Edits to a nanobody against a DUF4224 domain-containing protein

The starting design is a 126-residue nanobody that sits against a largely helical surface of its target, a DUF4224 domain-containing protein from Pseudomonadota. Nothing here is measured: every structure and outcome is a computed prediction.

Target sequence: MFMTQQEVADLTGRSRASAQIRWLDDHRFGYVIGADGRPKVLRDVVLARLGASQQQKKEPRLRLTGS

Starting nanobody: EVQLVESGGGVVQPGGSLRLSCAASGFTIGIGAMYWYRQAAGIERELIASIFSNGGTDYVKSVKGRFTISRDNSENTMYLQMNSLRAEDTGLYYCAKLRSYDPDYKPEDGELDFYWGQGTLVTVSS

Predicted starting complex, target first:
């Protein structure tokens, strides 16, 4: 099942298709280009990529600043 | 400046319920996607739920049907309602937002980077 156009916009923070495609490429998401020229991203691909990106990091979960 | 503060963690018996809160500042919580992650001891941080601007949600299989992600835009707060809790749900729970909305940030080598809260501890024990 594909993400909706709004959900792709929410994921990428971009509204234009070309910007979304660049964002998806830059962040190594898999997608296909639909007949309308917009990127189509499988929901399961997004879930897997977001889950895989969370390997243990040197800097802990306290990355936010208090000010 | 973006800040996320989780709260609502505690000790609960198996089968119990908790509601976690994620208070956000520095951005509007109803714009874009937000996420809940958790981390058990000795295990990598795990995505558990997503919420999108249209109210759409996604859950991983281990929590689907038991956990509900939601938000209250008037309070700029995201929630995680956790029901039917099990021992394996024990861990630190984090809310998260991708930095893709930060105009000053550009990713390196395809890495996803998030704003995180400090985490709130949930312990499920009999």
């Amino acid at each position: 099942m594909f993400m909706t156009q709004q959900e792709v916009a929410d994921l990428t923070g971009r509204s234009r298709a070309s910007a979304q495609i660049r964002w998806l490429d830059d962040h190594r998401f898999g997608y296909v280009i639909g007949a309308d020229g917009r990127p189509k991203v499988l929901r399961d691909v997004v879930l897997a990529r977001l889950g895989a990106s969370q390997q243990q990091k040197k800097e802990p979960r306290l990355r936010l600043t208090g000010s | 400046e973006v800040q996320l503060v989780e709260s609502g963690g505690g000790v609960v018996q198996p089968g119990g319920s908790l509601r976690l809160s994620c208070a956000a500042s520095g951005f509007t919580i109803g714009i874009g996607a937000m996420y809940w992650y958790r981390q058990a001891a000795g295990i990598e941080r795990e995505l558990i739920a997503s919420i999108f601007s249209n109210g759409g949600t996604d859950y991983v299989k281990s929590v689907k049907g038991r956990f509900t992600i939601s938000r209250d835009n008037s309070e700029n707060t995201m929630y995680l309602q956790m029901n039917s809790l099990r021992a394996e749900d024990t861990g630190l729970y984090y809310c998260a937002k991708l930095r893709s909305y930060d105009p000053d940030y550009k990713p390196e080598d395809g890495e996803l980077d998030f704003y995180w809260g400090q985490g709130t501890l949930v312990t499920v024990s009999s």

Numbering is sequential along each chain, with no antibody scheme. The binder's CDR2 loop lies along target Gln6, Glu7 and Asp10, and its Asp58 forms a salt bridge with target Arg43. CDR1 touches target Asp10 and Leu50, while CDR3 reaches from target Trp23 and His27 to Arg49 and Gln54. Framework residues meet target Leu47, Leu50, Gln54 and Gln55.

All edits are to the binder. Each mutant is built on and compared with the current lead, initially the starting design.

1. Q: F114T replaces a phenylalanine resting against target Gln54. Is the edit beneficial, detrimental or neutral? A: Strongly detrimental, in the prediction. No reliable pose emerges, but threonine is probably too short to stand in for the ring's broad surface.

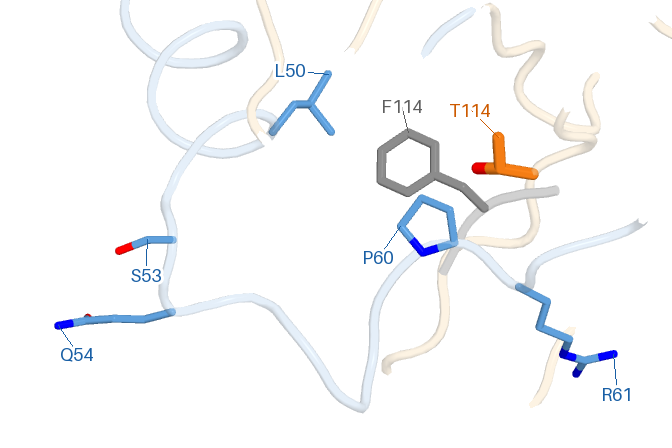
F114T near target Leu50, Ser53 and Gln54, with the old side chain gray, the new one orange and target residues blue. These views use one predicted model apiece and draw its polar contacts as dashes; the description keeps to bonds found in a majority of the models.

2. Q: In N54Y+G110W, the original asparagine grazes target Thr4 and Asp10, and the glycine's backbone hydrogen-bonds to target Arg49. Is the pair likely to harm binding? A: Yes, it is predicted to be harmful. The binder's placement becomes uncertain, and either new ring could be crowding the interface.

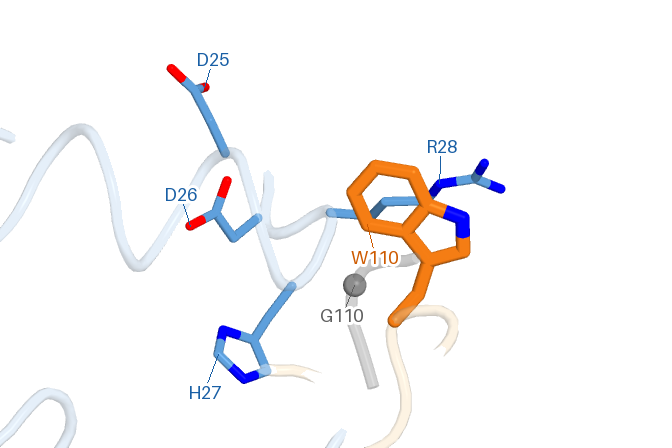
G110W beside target Asp26, His27 and Arg28.

3. Q: Y101L+L112W changes a tyrosine with no steady contact and a leucine nestled among target His27, Phe29, Arg49, Leu50 and Ser53. Is binding better afterward, or not? A: Not. Predicted binding is far worse, with no dependable pose. Tryptophan may overfill the leucine's niche, though the two edits cannot be separated.

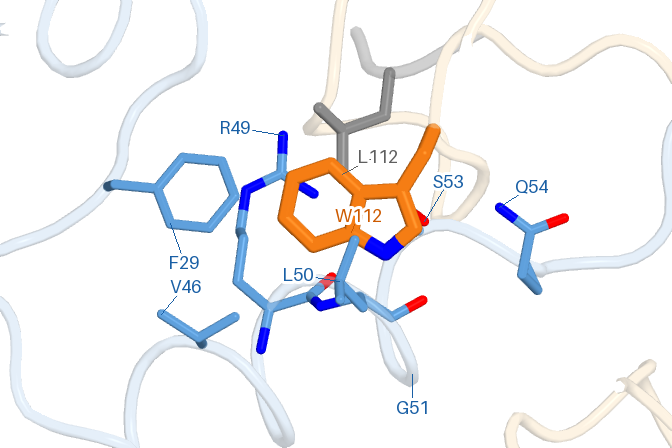
L112W laid onto the earlier pose, among target Phe29, Arg49 and Leu50.

4. Q: S100D+D113E alters a serine that brushes target Arg14 and an aspartate with no regular partner. Does it count as beneficial, detrimental or neutral? A: About neutral, as modelled, so the current lead stays. Neither new acid keeps a contact with the target, which may be why little changes.

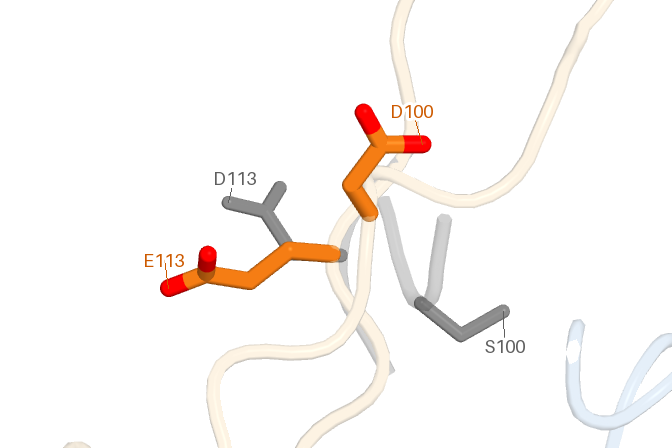
S100D+D113E, with the old binder laid onto the new pose.

5. Q: A33H+D113Q replaces an alanine lying against target Asp10, plus that same unpartnered binder aspartate. Is harm to binding likely? A: Yes, a large loss is predicted, and the pose is unresolved. Histidine may not fit where a methyl group does, although the glutamine could contribute.

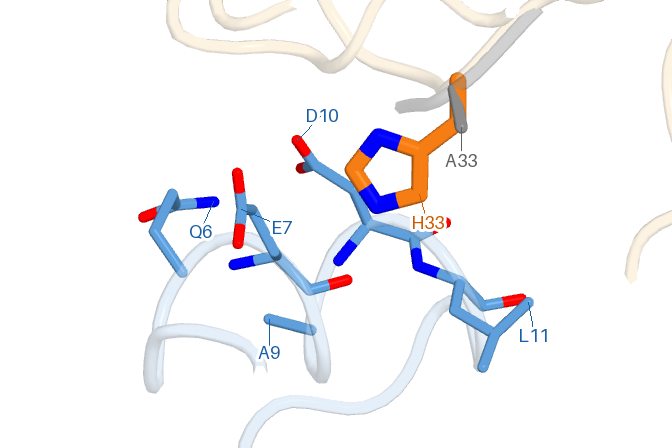
A33H laid onto the earlier pose, near target Glu7, Asp10 and Leu11.

6. Q: In S53T+D109Y, the serine hydrogen-bonds to target Gln6 and Asp10, and the aspartate's backbone to target Arg28. Does binding improve, or not? A: It does not; it is computed to be worse. With no trustworthy pose, threonine's extra methyl and tyrosine's bulk are both plausible causes.

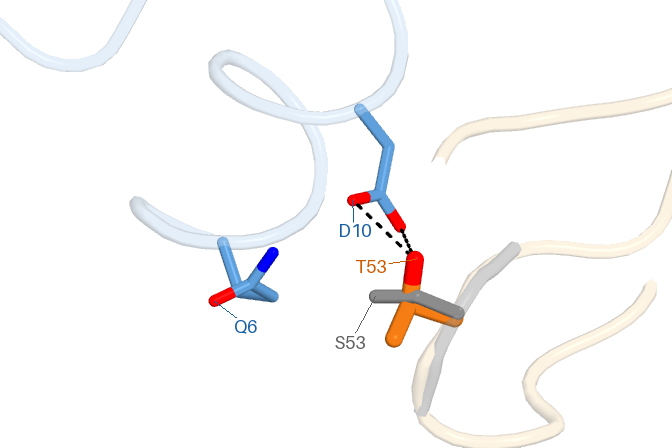
S53T beside target Gln6 and Asp10.

7. Q: G56N replaces a glycine that only skims target Glu7. Which label fits: beneficial, detrimental or neutral? A: Beneficial, by prediction, and this mutant becomes the current lead. Binder Asn56 lies against target Glu7 and hydrogen-bonds to it, probably helping because an amide can donate to a carboxylate. Elsewhere, the backbone of binder Pro103 gains a hydrogen bond to target Arg22.

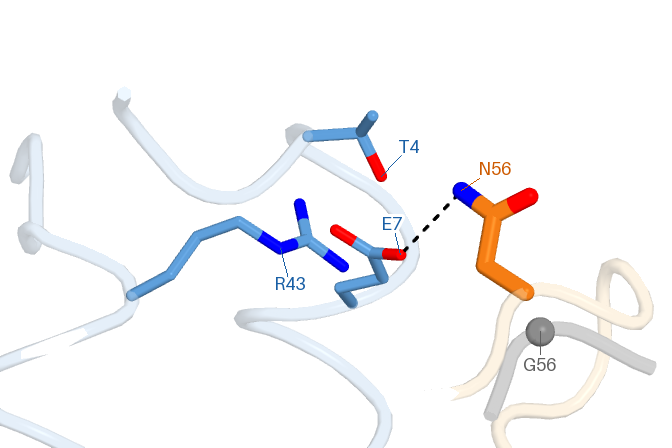
G56N with target Thr4, Glu7 and Arg43.

8. Q: S53R+L98Y changes the serine bonded to target Gln6 and Asp10 and a leucine leaning on target Trp23. Is it likely to hurt binding? A: Yes, severely, according to the model, which finds no convincing pose. Arginine could pair with an acid in principle, but both replacements may be too large here.

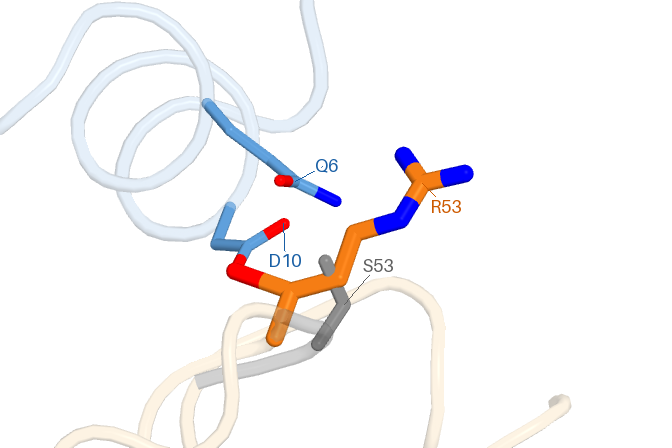
S53R next to target Gln6 and Asp10.

9. Q: A33N changes only the alanine against target Asp10. Is binding better, or not? A: Not. It is predicted to be much worse, and the binder has no settled placement. This single edit suggests that the position has room for little more than a methyl group.

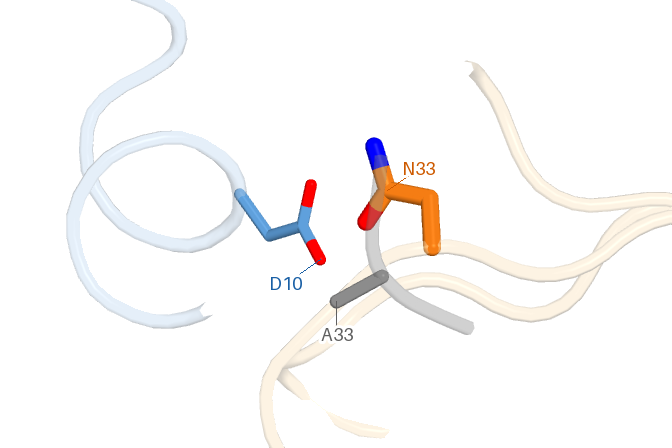
A33N beside target Asp10.

10. Q: G32Y+A33N swaps that alanine along with the neighboring glycine, which lightly touches target Asp10. Beneficial, detrimental or neutral? A: Heavily detrimental in the model, again without a clear pose. A33N alone is enough for a large loss, and the tyrosine does not rescue it.

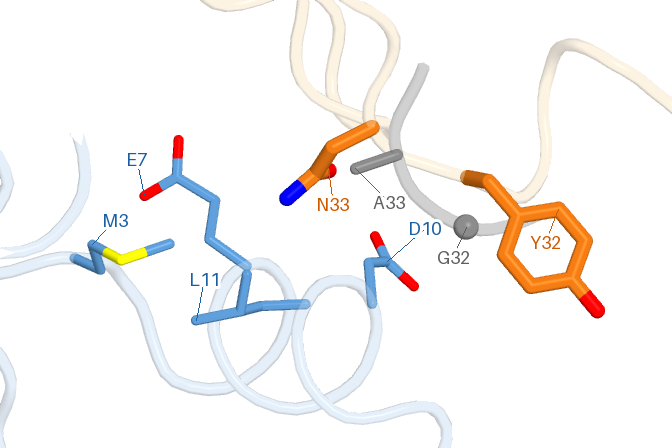
G32Y+A33N near target Glu7, Asp10 and Leu11.

11. Q: Y101F+G110N alters two residues whose backbones hydrogen-bond in the current lead to target Arg14 and Arg49, respectively. Is binding likely to suffer? A: Yes, a steep drop is predicted. The complex is too uncertain for its contacts to show which edit is responsible.

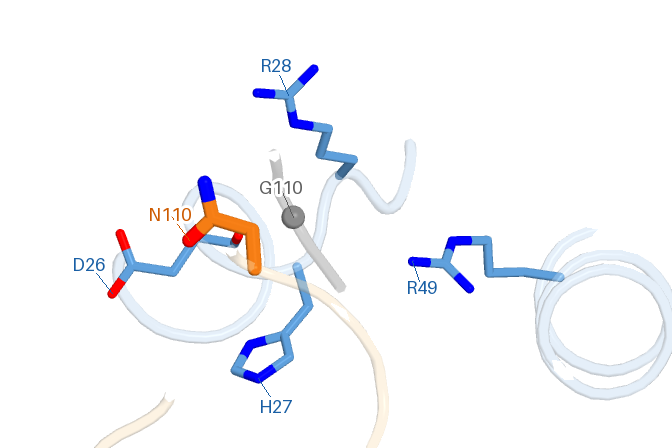
G110N with target Asp26, His27, Arg28 and Arg49.

12. Q: G110N alone replaces the glycine bonded to target Arg49. Is binding better this time, or not? A: Not. It is computed to be far worse. Binder Asn110 keeps the backbone bond and adds packing against target Arg28, while binder Pro103 loses its bond to target Arg22. These contacts hardly explain so large a loss; the loop may need a backbone shape that glycine adopts most easily.

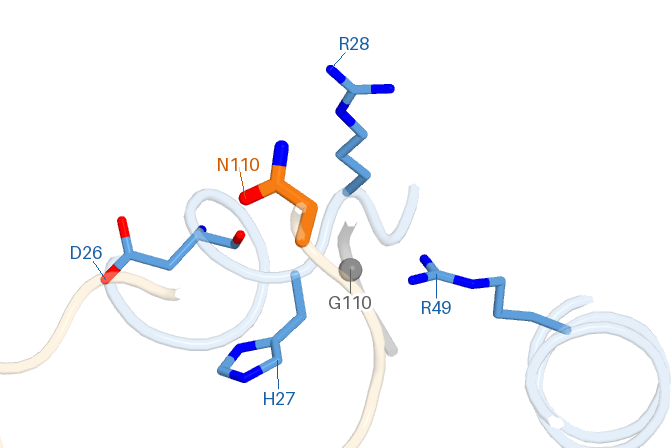
G110N as a single edit, near target Arg28 and Arg49.

13. Q: Y35N+N56Y replaces a tyrosine resting on target Leu50 and the asparagine bonded to target Glu7. Is that beneficial, detrimental or neutral? A: Detrimental by a wide predicted margin, with no credible pose. Losing either the hydrophobic cover or the amide's hydrogen bond could account for it.

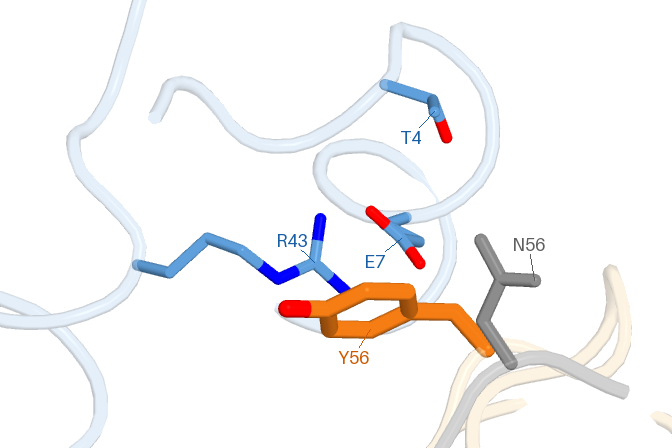
N56Y laid onto the earlier pose, with target Thr4, Glu7 and Arg43.

14. Q: In Y101H+D109N, the tyrosine's backbone bonds to target Arg14, and the aspartate now only grazes target Arg28. Is the pair likely to be harmful? A: No, it is predicted to be beneficial, and both edits join the current lead. Binder His101 keeps the backbone bond, and the backbone of binder Asn109 hydrogen-bonds to target Arg28, although binder Pro103 loses its bond to target Arg22. Since these are backbone contacts, the gain may reflect a better-seated loop, with neither edit singled out.

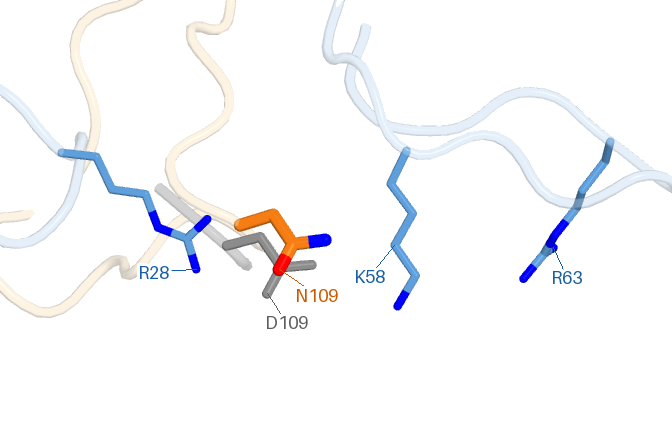
D109N with target Arg28, Lys58 and Arg63.

15. Q: S100Y+K106H changes the serine brushing target Arg14 and a lysine lying against target Asp26. Is binding better afterward, or not? A: Better, yes, as modelled, and both edits are carried forward. Binder Tyr100 hydrogen-bonds to the backbone of target Asp10 and Leu11 and packs against target Leu11, Thr12, Gly13 and Trp23. Binder His106 keeps the contact with target Asp26 and adds a hydrogen bond, while binder Asp58 picks up packing against target Leu47. Tyrosine seems to fill space that serine leaves empty, but either edit may contribute.

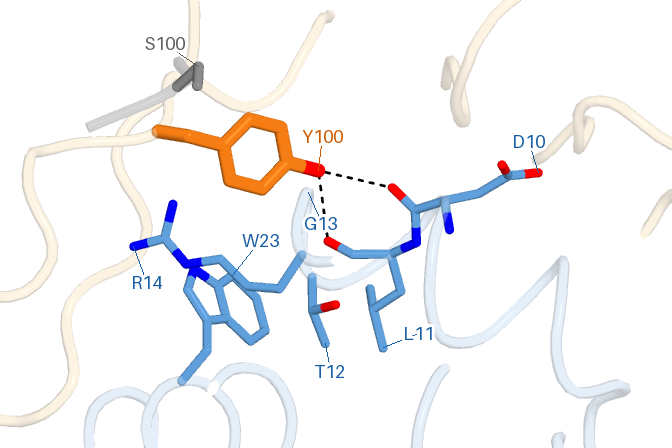
S100Y among target Asp10, Leu11, Gly13 and Trp23.

16. Q: Y100H+D102P replaces that tyrosine beside target Leu11 and Trp23, plus an aspartate just reaching target Arg14. Beneficial, detrimental or neutral? A: Roughly neutral in the prediction, so neither edit is kept. Binder His100 still packs against target Trp23 and bonds to the backbone of target Leu11 and Gly13, suggesting that another polar ring can serve. Binder Ser53 and Asn54 gain hydrogen bonds to target Gln6 and Thr4, respectively, while binder Asn109 loses its bond to target Arg28.

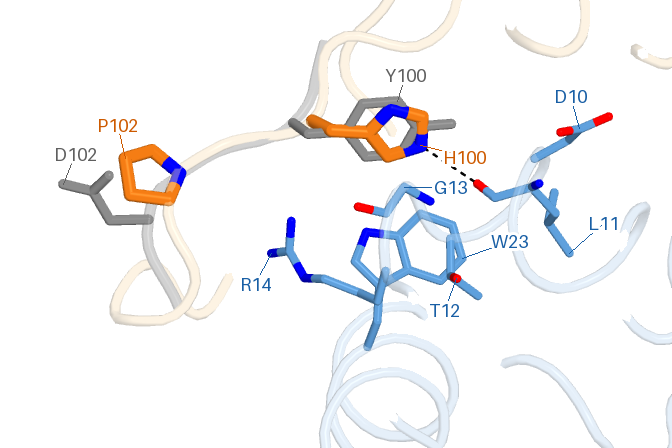
Y100H+D102P near target Leu11, Gly13, Arg14 and Trp23.

17. Q: F52K+G110Y changes a phenylalanine covering target Met3 and Glu7 and the glycine bonded to target Arg49. Is it likely to harm binding? A: Yes, the predicted harm is large, and no firm pose results. Losing the glycine is a plausible cause, and lysine may also pack less well than the flat ring.

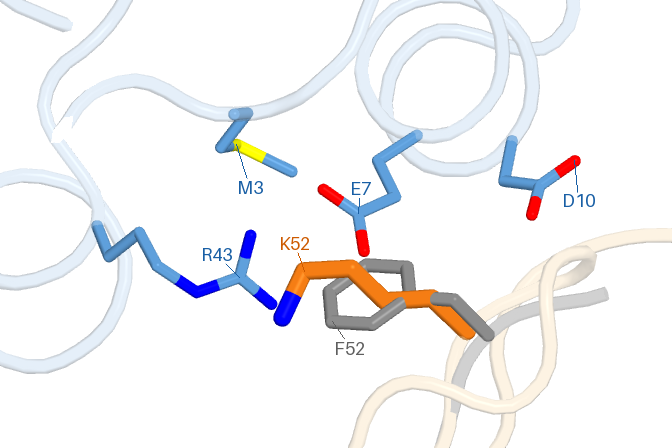
F52K laid onto the earlier pose, near target Met3, Glu7 and Asp10.

18. Q: H106T+E111S replaces the histidine bonded to target Asp26 and a glutamate skimming target His27 and Arg49. Is binding better, or not? A: Not better; it is predicted to be about the same, and the current lead stands. Both new residues touch the target only lightly, and binder Glu44 loses its packing against target Gln55. The histidine's hydrogen bond therefore looks dispensable.

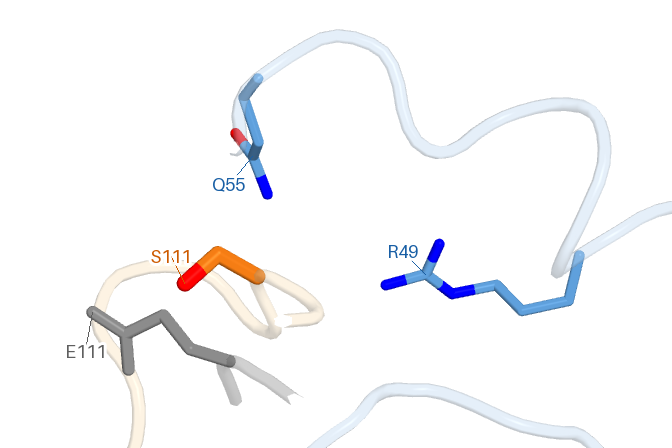
E111S with target Arg49 and Gln55.

19. Q: P107L+G110T alters a proline set against target Asp26 and His27, plus the glycine bonded to target Arg49. Which is it: beneficial, detrimental or neutral? A: Detrimental, as computed. Binder Leu107 merely brushes target Arg61 and Arg63, and binder Thr110 grazes target Asp26 and His27. Binder Glu108 gains a salt bridge to target Arg61, but binder His106 loses its packing against target Asp26, and binder Asn109 its bond to target Arg28. The loop appears to shift without the proline and glycine that help shape it.

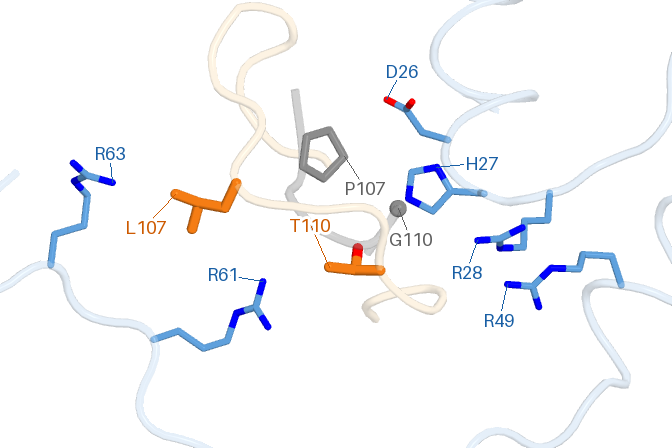
P107L+G110T with target Asp26, His27, Arg49, Arg61 and Arg63.

The best design overall is mutant 15, carrying G56N+S100Y+Y101H+K106H+D109N. Its predicted binding is far better than the starting design's, and its interface is modelled with confidence.

Final sequence: EVQLVESGGGVVQPGGSLRLSCAASGFTIGIGAMYWYRQAAGIERELIASIFSNGNTDYVKSVKGRFTISRDNSENTMYLQMNSLRAEDTGLYYCAKLRYHDPDYHPENGELDFYWGQGTLVTVSS

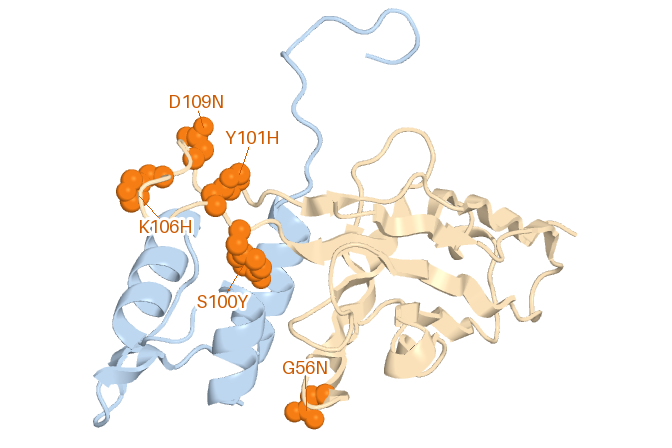
The whole final complex, with the target pale blue, the binder pale orange and side chains that differ from the start as orange spheres.

What does this target want from a binder? Along its acidic first helix, the predictions favor compact hydrogen-bonding side chains: binder Asn54 and Asn56 for target Glu7, and binder Ser53 for target Asp10. Beside them they favor the ring of binder Phe52 and the very small Ala33.

In CDR3, they favor a polar ring at position 100, tyrosine or perhaps histidine, that reaches both target Trp23 and the backbone near target Leu11. Binder Leu98, Pro107 and Leu112 supply nonpolar packing, while binder His101, Glu108, Asn109 and Gly110 offer backbone hydrogen bonds to target arginines. Elsewhere, binder Tyr35, Tyr37 and Leu47 cover target Leu50, and binder Asp58 pairs with target Arg43.

The predictions argue most clearly against enlarging binder Ala33 or Gly110: asparagine alone is very costly at either, and every mutant that alters one fares worse. They also disfavor trading binder Phe114 for threonine, even though its ring is not among the final design's main contacts. Extra bulk at binder positions 53, 98 and 112 looks risky too, though that evidence comes only from paired edits.